Designing a nanobody against YgiN

The target is the quinol monooxygenase YgiN from Kineococcus, or possibly one domain of it. Its site combines a helical surface with neighbouring loops and strands.

Target sequence: MSTPTAPGGPDGTNTYVLVVVLRARPGRAGQVLTRLHELAEVSLAEPGCLQYRVHRDVDDPATFALYEEWQDEAAWQRHDTGAQVVELLEALTPDLADPIAVRRLLPS

Starting nanobody: EVQLVESGGGLVQAGGSLRLSCVASGITFDPDLQAWYRQPPGNERDWVATIMIPKTARADSVKGRFTVSRDNAKNTLYLQMNSLEPEDTATYYCWDYRKQIWGQGTLVTVSS

The two are predicted to dock like this:
Amino acid sequence: MSTPTAPGGPDGTNTYVLVVVLRARPGRAGQVLTRLHELAEVSLAEPGCLQYRVHRDVDDPATFALYEEWQDEAAWQRHDTGAQVVELLEALTPDLADPIAVRRLLPS
Amino acid sequence: EVQLVESGGGLVQAGGSLRLSCVASGITFDPDLQAWYRQPPGNERDWVATIMIPKTARADSVKGRFTVSRDNAKNTLYLQMNSLEPEDTATYYCWDYRKQIWGQGTLVTVSS
Repeated sequence: MSTPTAPGGPDGTNTYVLVVVLRARPGRAGQVLTRLHELAEVSLAEPGCLQYRVHRDVDDPATFALYEEWQDEAAWQRHDTGAQVVELLEALTPDLADPIAVRRLLPS
Repeated sequence: EVQLVESGGGLVQAGGSLRLSCVASGITFDPDLQAWYRQPPGNERDWVATIMIPKTARADSVKGRFTVSRDNAKNTLYLQMNSLEPEDTATYYCWDYRKQIWGQGTLVTVSS
């Protein structure tokens, strides 16, 4: 009985894809952007990171979006719980107006 | 089902203290990132404090007065609020990073 279902990746053959949205507090957009580029550089060097790109919202210069693609959920989980990411998230949080929003995506 | 339920809000005089609780069901908080936010009447939601054990961070406006903590055995996040001021009047929300969920909020009213 049952169709196997992989956590975070329903068919098990797809990469682990997500978009992360961040909005900086007034006057903090430069600091946030700098940390996001630092995070992107570290992330792209990690095993299992396929894409990690920083985007700025066209209408709101304080809003950013990260497009991330990881080999699998386990690679992303190692990244997300790793000491470097944890430290960057701690440093970043006081500069954010909103909680970090994460949307898990499937290929279409 | 994953839920966060805040409690402990109410009416308090300026200078007083309150302790807010956020109980999770369907998720364990450890080891994860949680935060408190507040929404003053007629204003946008604003960040209050964040915990990712063992580290915490707080907004400048509440530094020295508010402390976030977590009791993993009770699966409960706390916000200890001391030296309350009328400007702290707001609905307080807890939030969990990994599940991307909010609690329903608890109202704190600080009277002069």

Every structure and outcome here is computed, so effects on binding are a prediction model's plausible estimates and have not been measured. Residues are numbered sequentially along each chain, without an antibody numbering scheme. Each round mutates the incumbent, the best nanobody so far. The first incumbent is the starting design, which the model cannot place reliably on the target.

1. What happens when the nanobody's Lys55, in CDR2, is changed to Arg? The mutant ties by the score, and the starting design stays. Arg55 lies against the target's Glu90 and forms a salt bridge with it, whereas Lys55 had no dependable placement. The charges are complementary, but that brings no overall gain here.

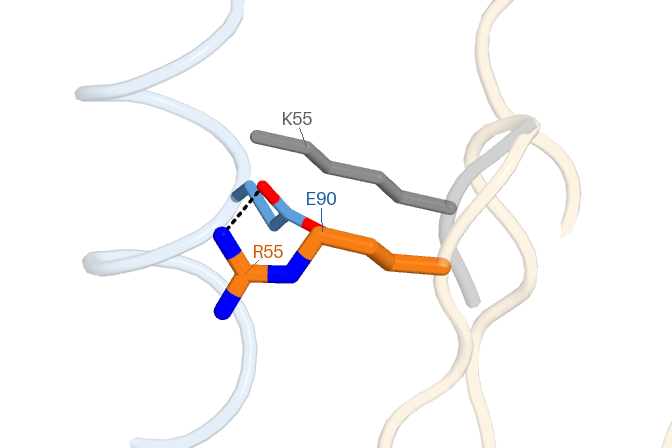
Lys55 to Arg near the target's Glu90, with the old side chain in gray, the new one in orange and target residues in blue. Here and below, any dashes link polar atoms that lie close in one sampled model; the text goes by what most predictions agree on, which may be fewer bonds.

2. How does the nanobody fare with Thr50 to Arg in CDR2, plus Tyr97 to Met and Arg98 to Gly in CDR3? It underperforms in silico, and the mutations are dropped. They move a positive charge between loops, remove an aromatic ring and may loosen CDR3. Neither version docks convincingly, so contacts cannot show which change matters.

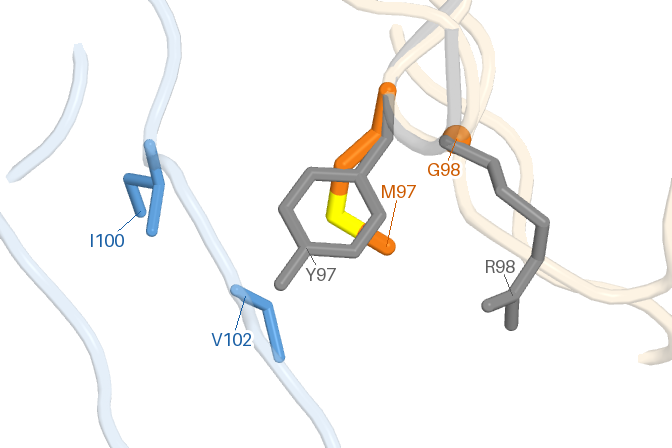
Tyr97 to Met and Arg98 to Gly near the target's Ile100 and Val102, with the old binder overlaid on the new pose.

3. What comes of Asp32 to Ile in CDR1? The score is essentially unchanged, and the incumbent remains. A branched hydrocarbon replaces a negative charge, but the nanobody's position is uncertain both before and after, leaving no contact to interpret.

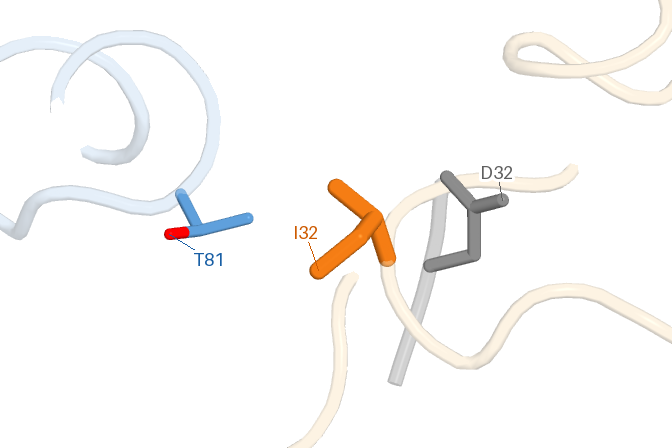
Asp32 to Ile, shown with the target's Thr81.

4. What is the effect of Lys55 to Thr and Ala57 to Gln in CDR2, together with Tyr97 to Phe in CDR3? The combination performs on a par with the incumbent and is not kept. CDR2 loses a positive charge and gains an amide, while CDR3 loses a hydroxyl. The docking remains unresolved.

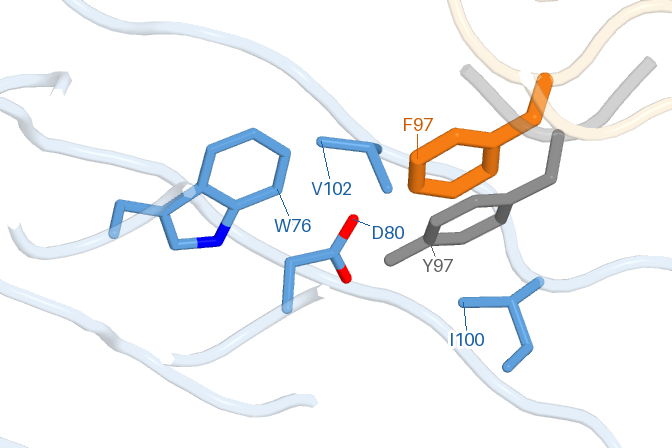
Tyr97 to Phe, shown with the target's Trp76, Asp80, Ile100 and Val102.

5. How do three CDR3 mutations, Trp95 to Tyr, Tyr97 to Val and Arg98 to Lys, compare with the incumbent? They are inferior by the score and are discarded. The first two shrink large aromatic side chains, and the third preserves charge. Less surface for packing could be the cost, but there is no trustworthy pose to check that against.

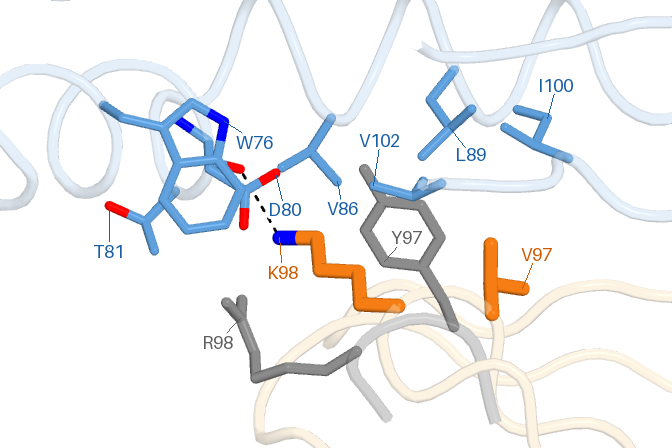
Tyr97 to Val and Arg98 to Lys, shown with the target's Trp76, Asp80, Thr81, Val86, Leu89, Ile100 and Val102.

6. What does Tyr97 to Phe do by itself? It underperforms in silico, so Tyr97 stays. Only a hydroxyl is removed, which suggests that a polar tip is useful at this CDR3 position, although neither design is placed well enough to reveal a partner. The tie in round 4 may mean that the accompanying CDR2 mutations offset the loss.

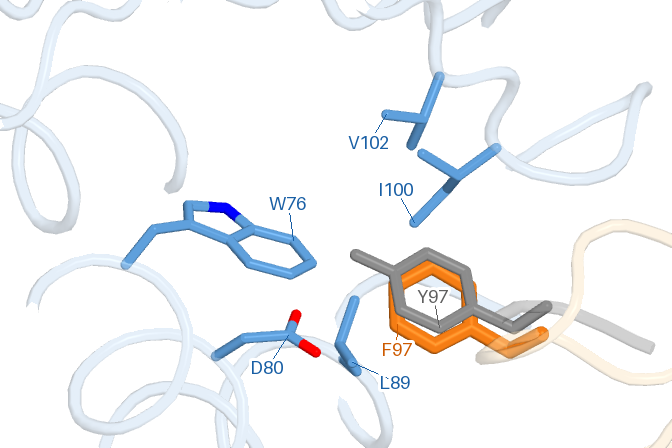
Tyr97 to Phe, shown with the target's Trp76, Asp80, Leu89, Ile100 and Val102.

7. Where does the design stand after Leu33 to Gln in CDR1, with Tyr97 to Lys and Arg98 to Ser in CDR3? By the score it is inferior, and the starting design holds. A hydrophobic residue becomes polar, and a positive charge shifts one place along CDR3. With the complex still undefined, the loss cannot be assigned to any one mutation.

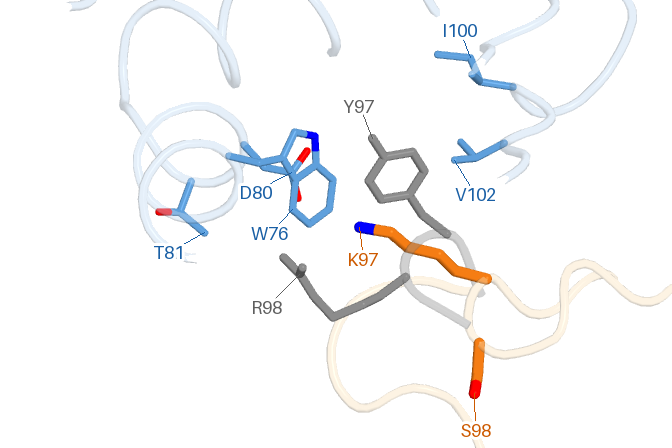
Tyr97 to Lys and Arg98 to Ser, shown with the target's Trp76, Asp80, Thr81, Ile100 and Val102.

8. What follows from Thr50 to Ala in CDR2, combined with Trp95 to Tyr and Gln100 to Lys in CDR3? This mutant underperforms in silico and is set aside. Again the model settles on no reliable arrangement. Both sets containing Trp95 to Tyr have lost, but neither isolates that mutation.

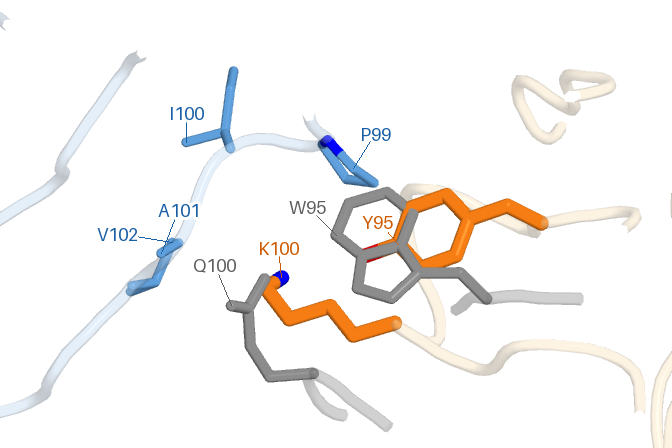
Gln100 to Lys and Trp95 to Tyr, shown with the target's Pro99, Ile100, Ala101 and Val102.

9. How does the nanobody respond to Leu33 to Phe in CDR1, with Lys55 to Arg and Ala57 to Ser in CDR2? It is superior by the score and becomes the incumbent, carrying all three forward. A defined pose replaces the uncertain one. Arg55 rests against the target's Glu90 and forms salt bridges with Glu87 and Glu90, acidic residues about a helical turn apart. Phe33 and Ser57 make no lasting contact with the target. Since Arg55 alone only tied, one or both probably help indirectly, perhaps by shaping the loops.

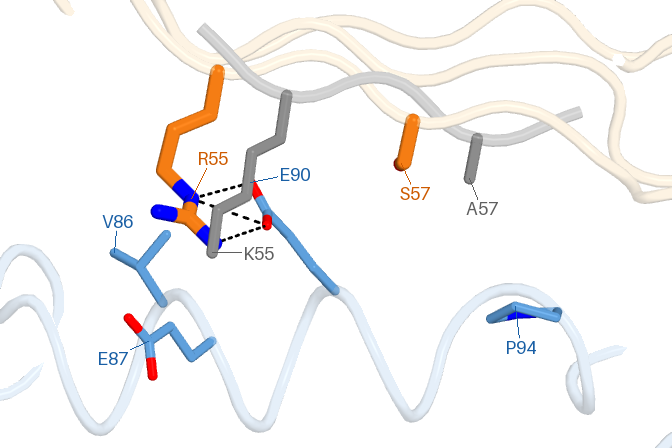
Lys55 to Arg and Ala57 to Ser, shown with the target's Val86, Glu87, Glu90 and Pro94.

10. What happens on reverting Arg55 to Lys in CDR2? The two are about level in silico, and Arg55 is retained. Lysine keeps the packing and salt bridge with the target's Glu90 but gives up the bridge to Glu87. Either positive side chain seems adequate, in agreement with round 1.

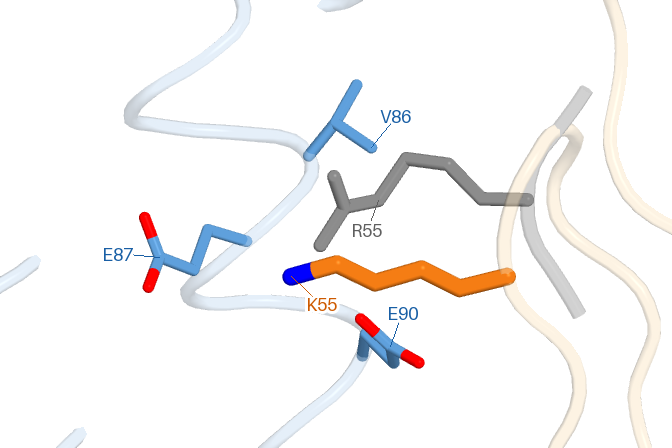
Arg55 to Lys, shown with the target's Val86, Glu87 and Glu90.

11. And what of Arg98 to Lys in CDR3? The score hardly moves, so the incumbent keeps Arg98. Neither side chain engages the target consistently, and the charge is preserved. Elsewhere, the nanobody's Asp32 comes close to the target's Asp80, a potentially repulsive pairing that carries no evident overall penalty.

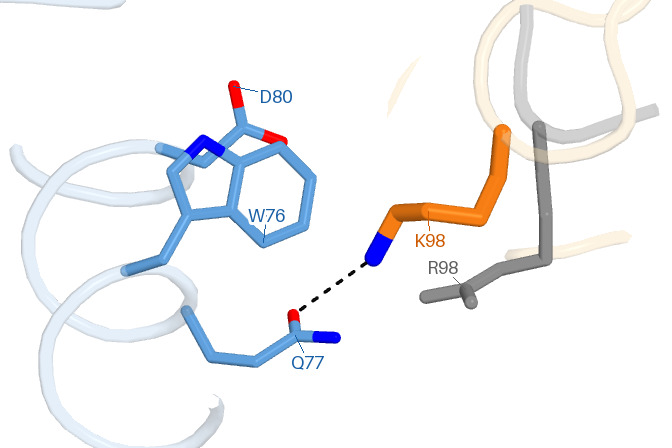
Arg98 to Lys, shown with the target's Trp76, Gln77 and Asp80.

12. What results from Tyr97 to Trp, Arg98 to Glu and Gln100 to Leu, all in CDR3? The mutant is far inferior by the score and is rejected. In the incumbent, Tyr97 hydrogen-bonds to the target's Asp80 and presses against Asp80 and Val102. The nanobody's Gln100 hydrogen-bonds to the backbone of the target's Ile100 and Val102 while touching Ala101 and Val102. Arg98 has no regular partner. After mutation, the defined pose is gone. Leucine's side chain cannot make hydrogen bonds, tryptophan may be too bulky, and glutamate could be repelled by the target's Asp80, but their shares of the loss are unknown.

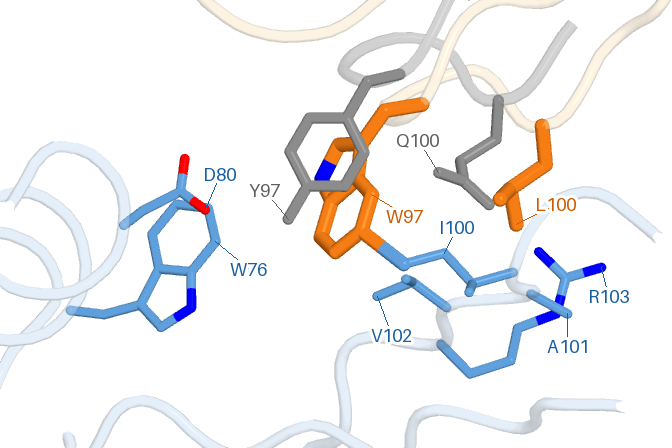
Tyr97 to Trp and Gln100 to Leu, shown with the target's Trp76, Asp80, Ile100, Ala101, Val102 and Arg103.

13. What difference does Ile53 to Gly make in CDR2? It outperforms the incumbent in silico, and Gly53 is carried forward. Neither residue maintains contact with the target, so contacts do not explain the gain. Glycine may let the loop adopt a more suitable turn.

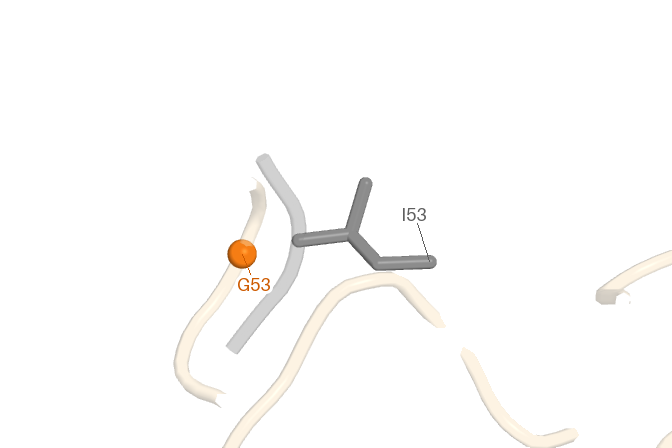
Ile53 to Gly, with no target residue near enough to be drawn.

14. How does Tyr97 to Lys, in CDR3, fare alone in this incumbent? The mutant is superior by the score and takes over. Tyr97 hydrogen-bonded to the target's Asp80 and lay against Asp80, Ile100 and Val102. Lys97 makes a salt bridge to Asp80 and rests on Leu89 and Ile100. The nanobody's Phe33 also meets the target's Leu89, while Arg98 loses a bridge to Asp80 that it had in the latest incumbent. Lysine plausibly suits the spot because it joins a charged tip to a hydrocarbon stem. It was part of the losing set in round 7, but with other mutations and a different parent.

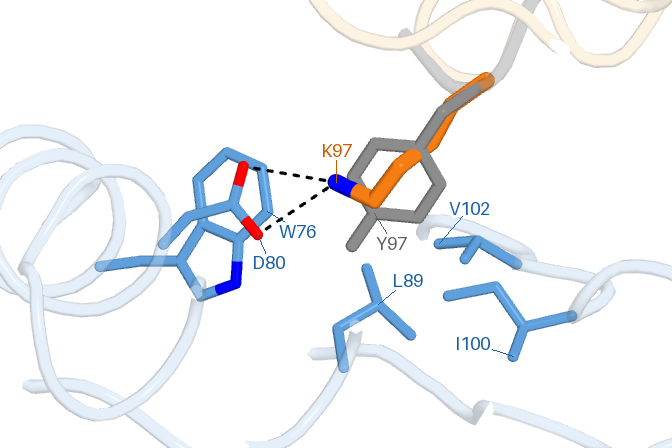
Tyr97 to Lys, shown with the target's Trp76, Asp80, Leu89, Ile100 and Val102.

15. What is the outcome of Asp32 to Ile in CDR1, Met52 to Ser in CDR2 and Lys99 to Asn in CDR3? Together they outperform in silico, and all three enter the incumbent. Ile32 nestles against the target's Thr81 and Val86, where Asp32 had no stable contact. Met52 touched the target's Val86 and Glu90; Ser52 leaves Val86 but stays against Glu90 and hydrogen-bonds to it. Position 99 remains unengaged, and Arg55 picks up packing and a salt bridge with the target's Glu87. The new contacts make chemical sense, but no single mutation can be credited, and Ile32 alone only tied in the starting design.

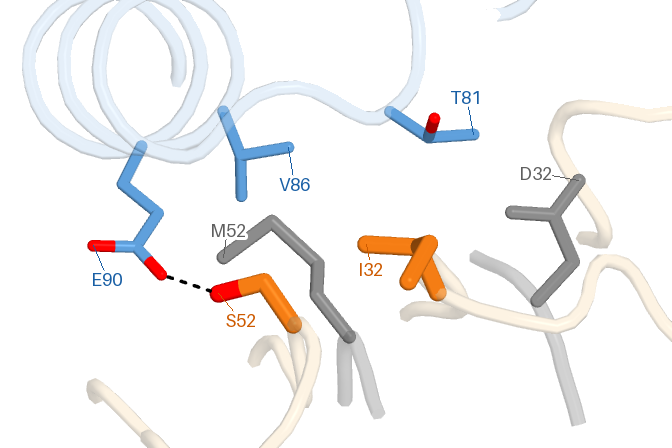
Met52 to Ser and Asp32 to Ile, shown with the target's Thr81, Val86 and Glu90.

16. What does Ser52 to Arg do in CDR2? It proves inferior by the score, and Ser52 stays. Serine's contacts with the target's Glu90 disappear. Arginine instead touches Val86 and reaches Asp80, forming a salt bridge and a hydrogen bond to its backbone. Arg55 also meets the target's Val86, but Ile32 loses Thr81 and Val86, and Phe33 loses Leu89. The long side chain seems to crowd CDR1 off the helical surface, costing more than the new bridge returns.

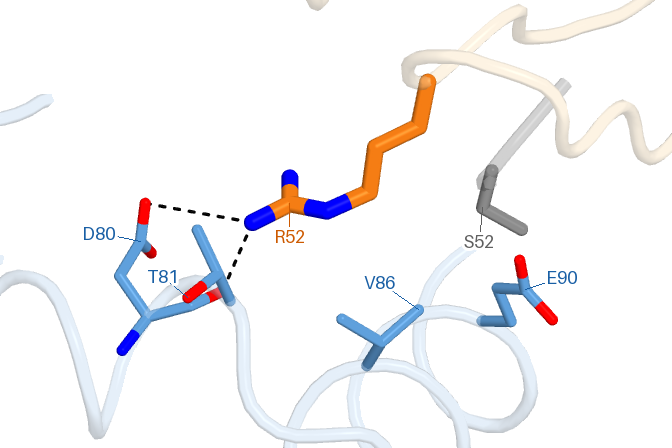
Ser52 to Arg, shown with the target's Asp80, Thr81, Val86 and Glu90.

17. How does Gln34 to Val in CDR1 compare? It outperforms in silico and is adopted. Neither side chain has a persistent target contact, and Arg55 stops packing against the target's Glu87, so the contacts offer no explanation. Valine may sit better within the nanobody's own fold.

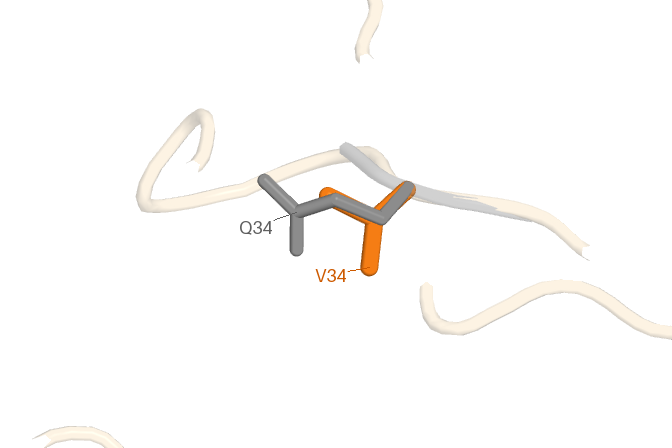
Gln34 to Val, with no target residue within drawing range.

18. What happens with Phe29 to Leu in CDR1? By the score this mutant is superior, and it becomes the incumbent. Neither the aromatic ring nor the smaller leucine holds a contact with the target, but Arg55 again lies against the target's Glu87. The benefit is probably indirect, perhaps through the way CDR1 is supported.

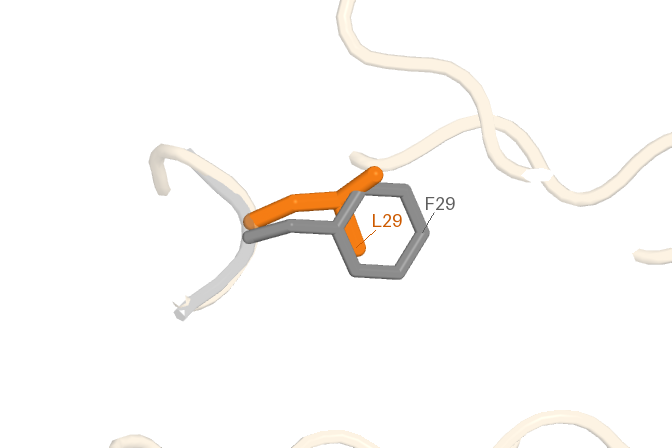
Phe29 to Leu, with no target residue close enough to appear.

The best design overall is the one from round 18. It is far superior to the start by the score, and the model is confident in its interface. It carries Leu29, Ile32, Phe33, Val34, Ser52, Gly53, Arg55, Ser57, Lys97 and Asn99.

Final nanobody: EVQLVESGGGLVQAGGSLRLSCVASGITLDPIFVAWYRQPPGNERDWVATISGPRTSRADSVKGRFTVSRDNAKNTLYLQMNSLEPEDTATYYCWDKRNQIWGQGTLVTVSS

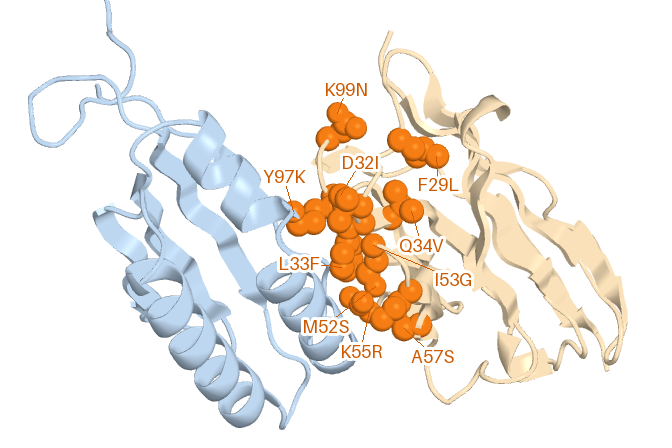
The whole final complex, with the target in pale blue, the binder in pale orange and side chains that differ from the start as orange spheres.

On the target's helical surface, the predictions favor positive and hydrogen-bonding partners for the acidic residues. These are the nanobody's Lys97 for Asp80, Arg55 for Glu87 and Glu90, and a small Ser52 for Glu90. Lysine did about as well at position 55 when tried. Hydrophobic side chains cover the surface between and beside these charges, with Ile32 on the target's Thr81 and Val86, and Phe33 and the stem of Lys97 on Leu89.

The rest of the modelled interface uses residues present from the start, none tested alone. The nanobody's Gln100 hydrogen-bonds to the backbone of the target's Ile100 and Val102 and lies against Ala101 and Val102. Its aromatic Tyr37, Trp95 and Trp102 gather around the target's Pro99, and Trp47 covers Thr93 and Pro94. The acidic framework residues Glu44 and Asp46 pair with the target's Arg23 and Arg25, respectively.

Away from direct contact, the predictions favor Leu29, Val34 and Gly53 in the nanobody. They disfavor a long arginine at position 52, Phe at position 97 in the starting design, and above all the combination of Trp97, Glu98 and Leu100, which removes CDR3's existing hydrogen bonds and puts a negative charge in a loop facing the target's Asp80.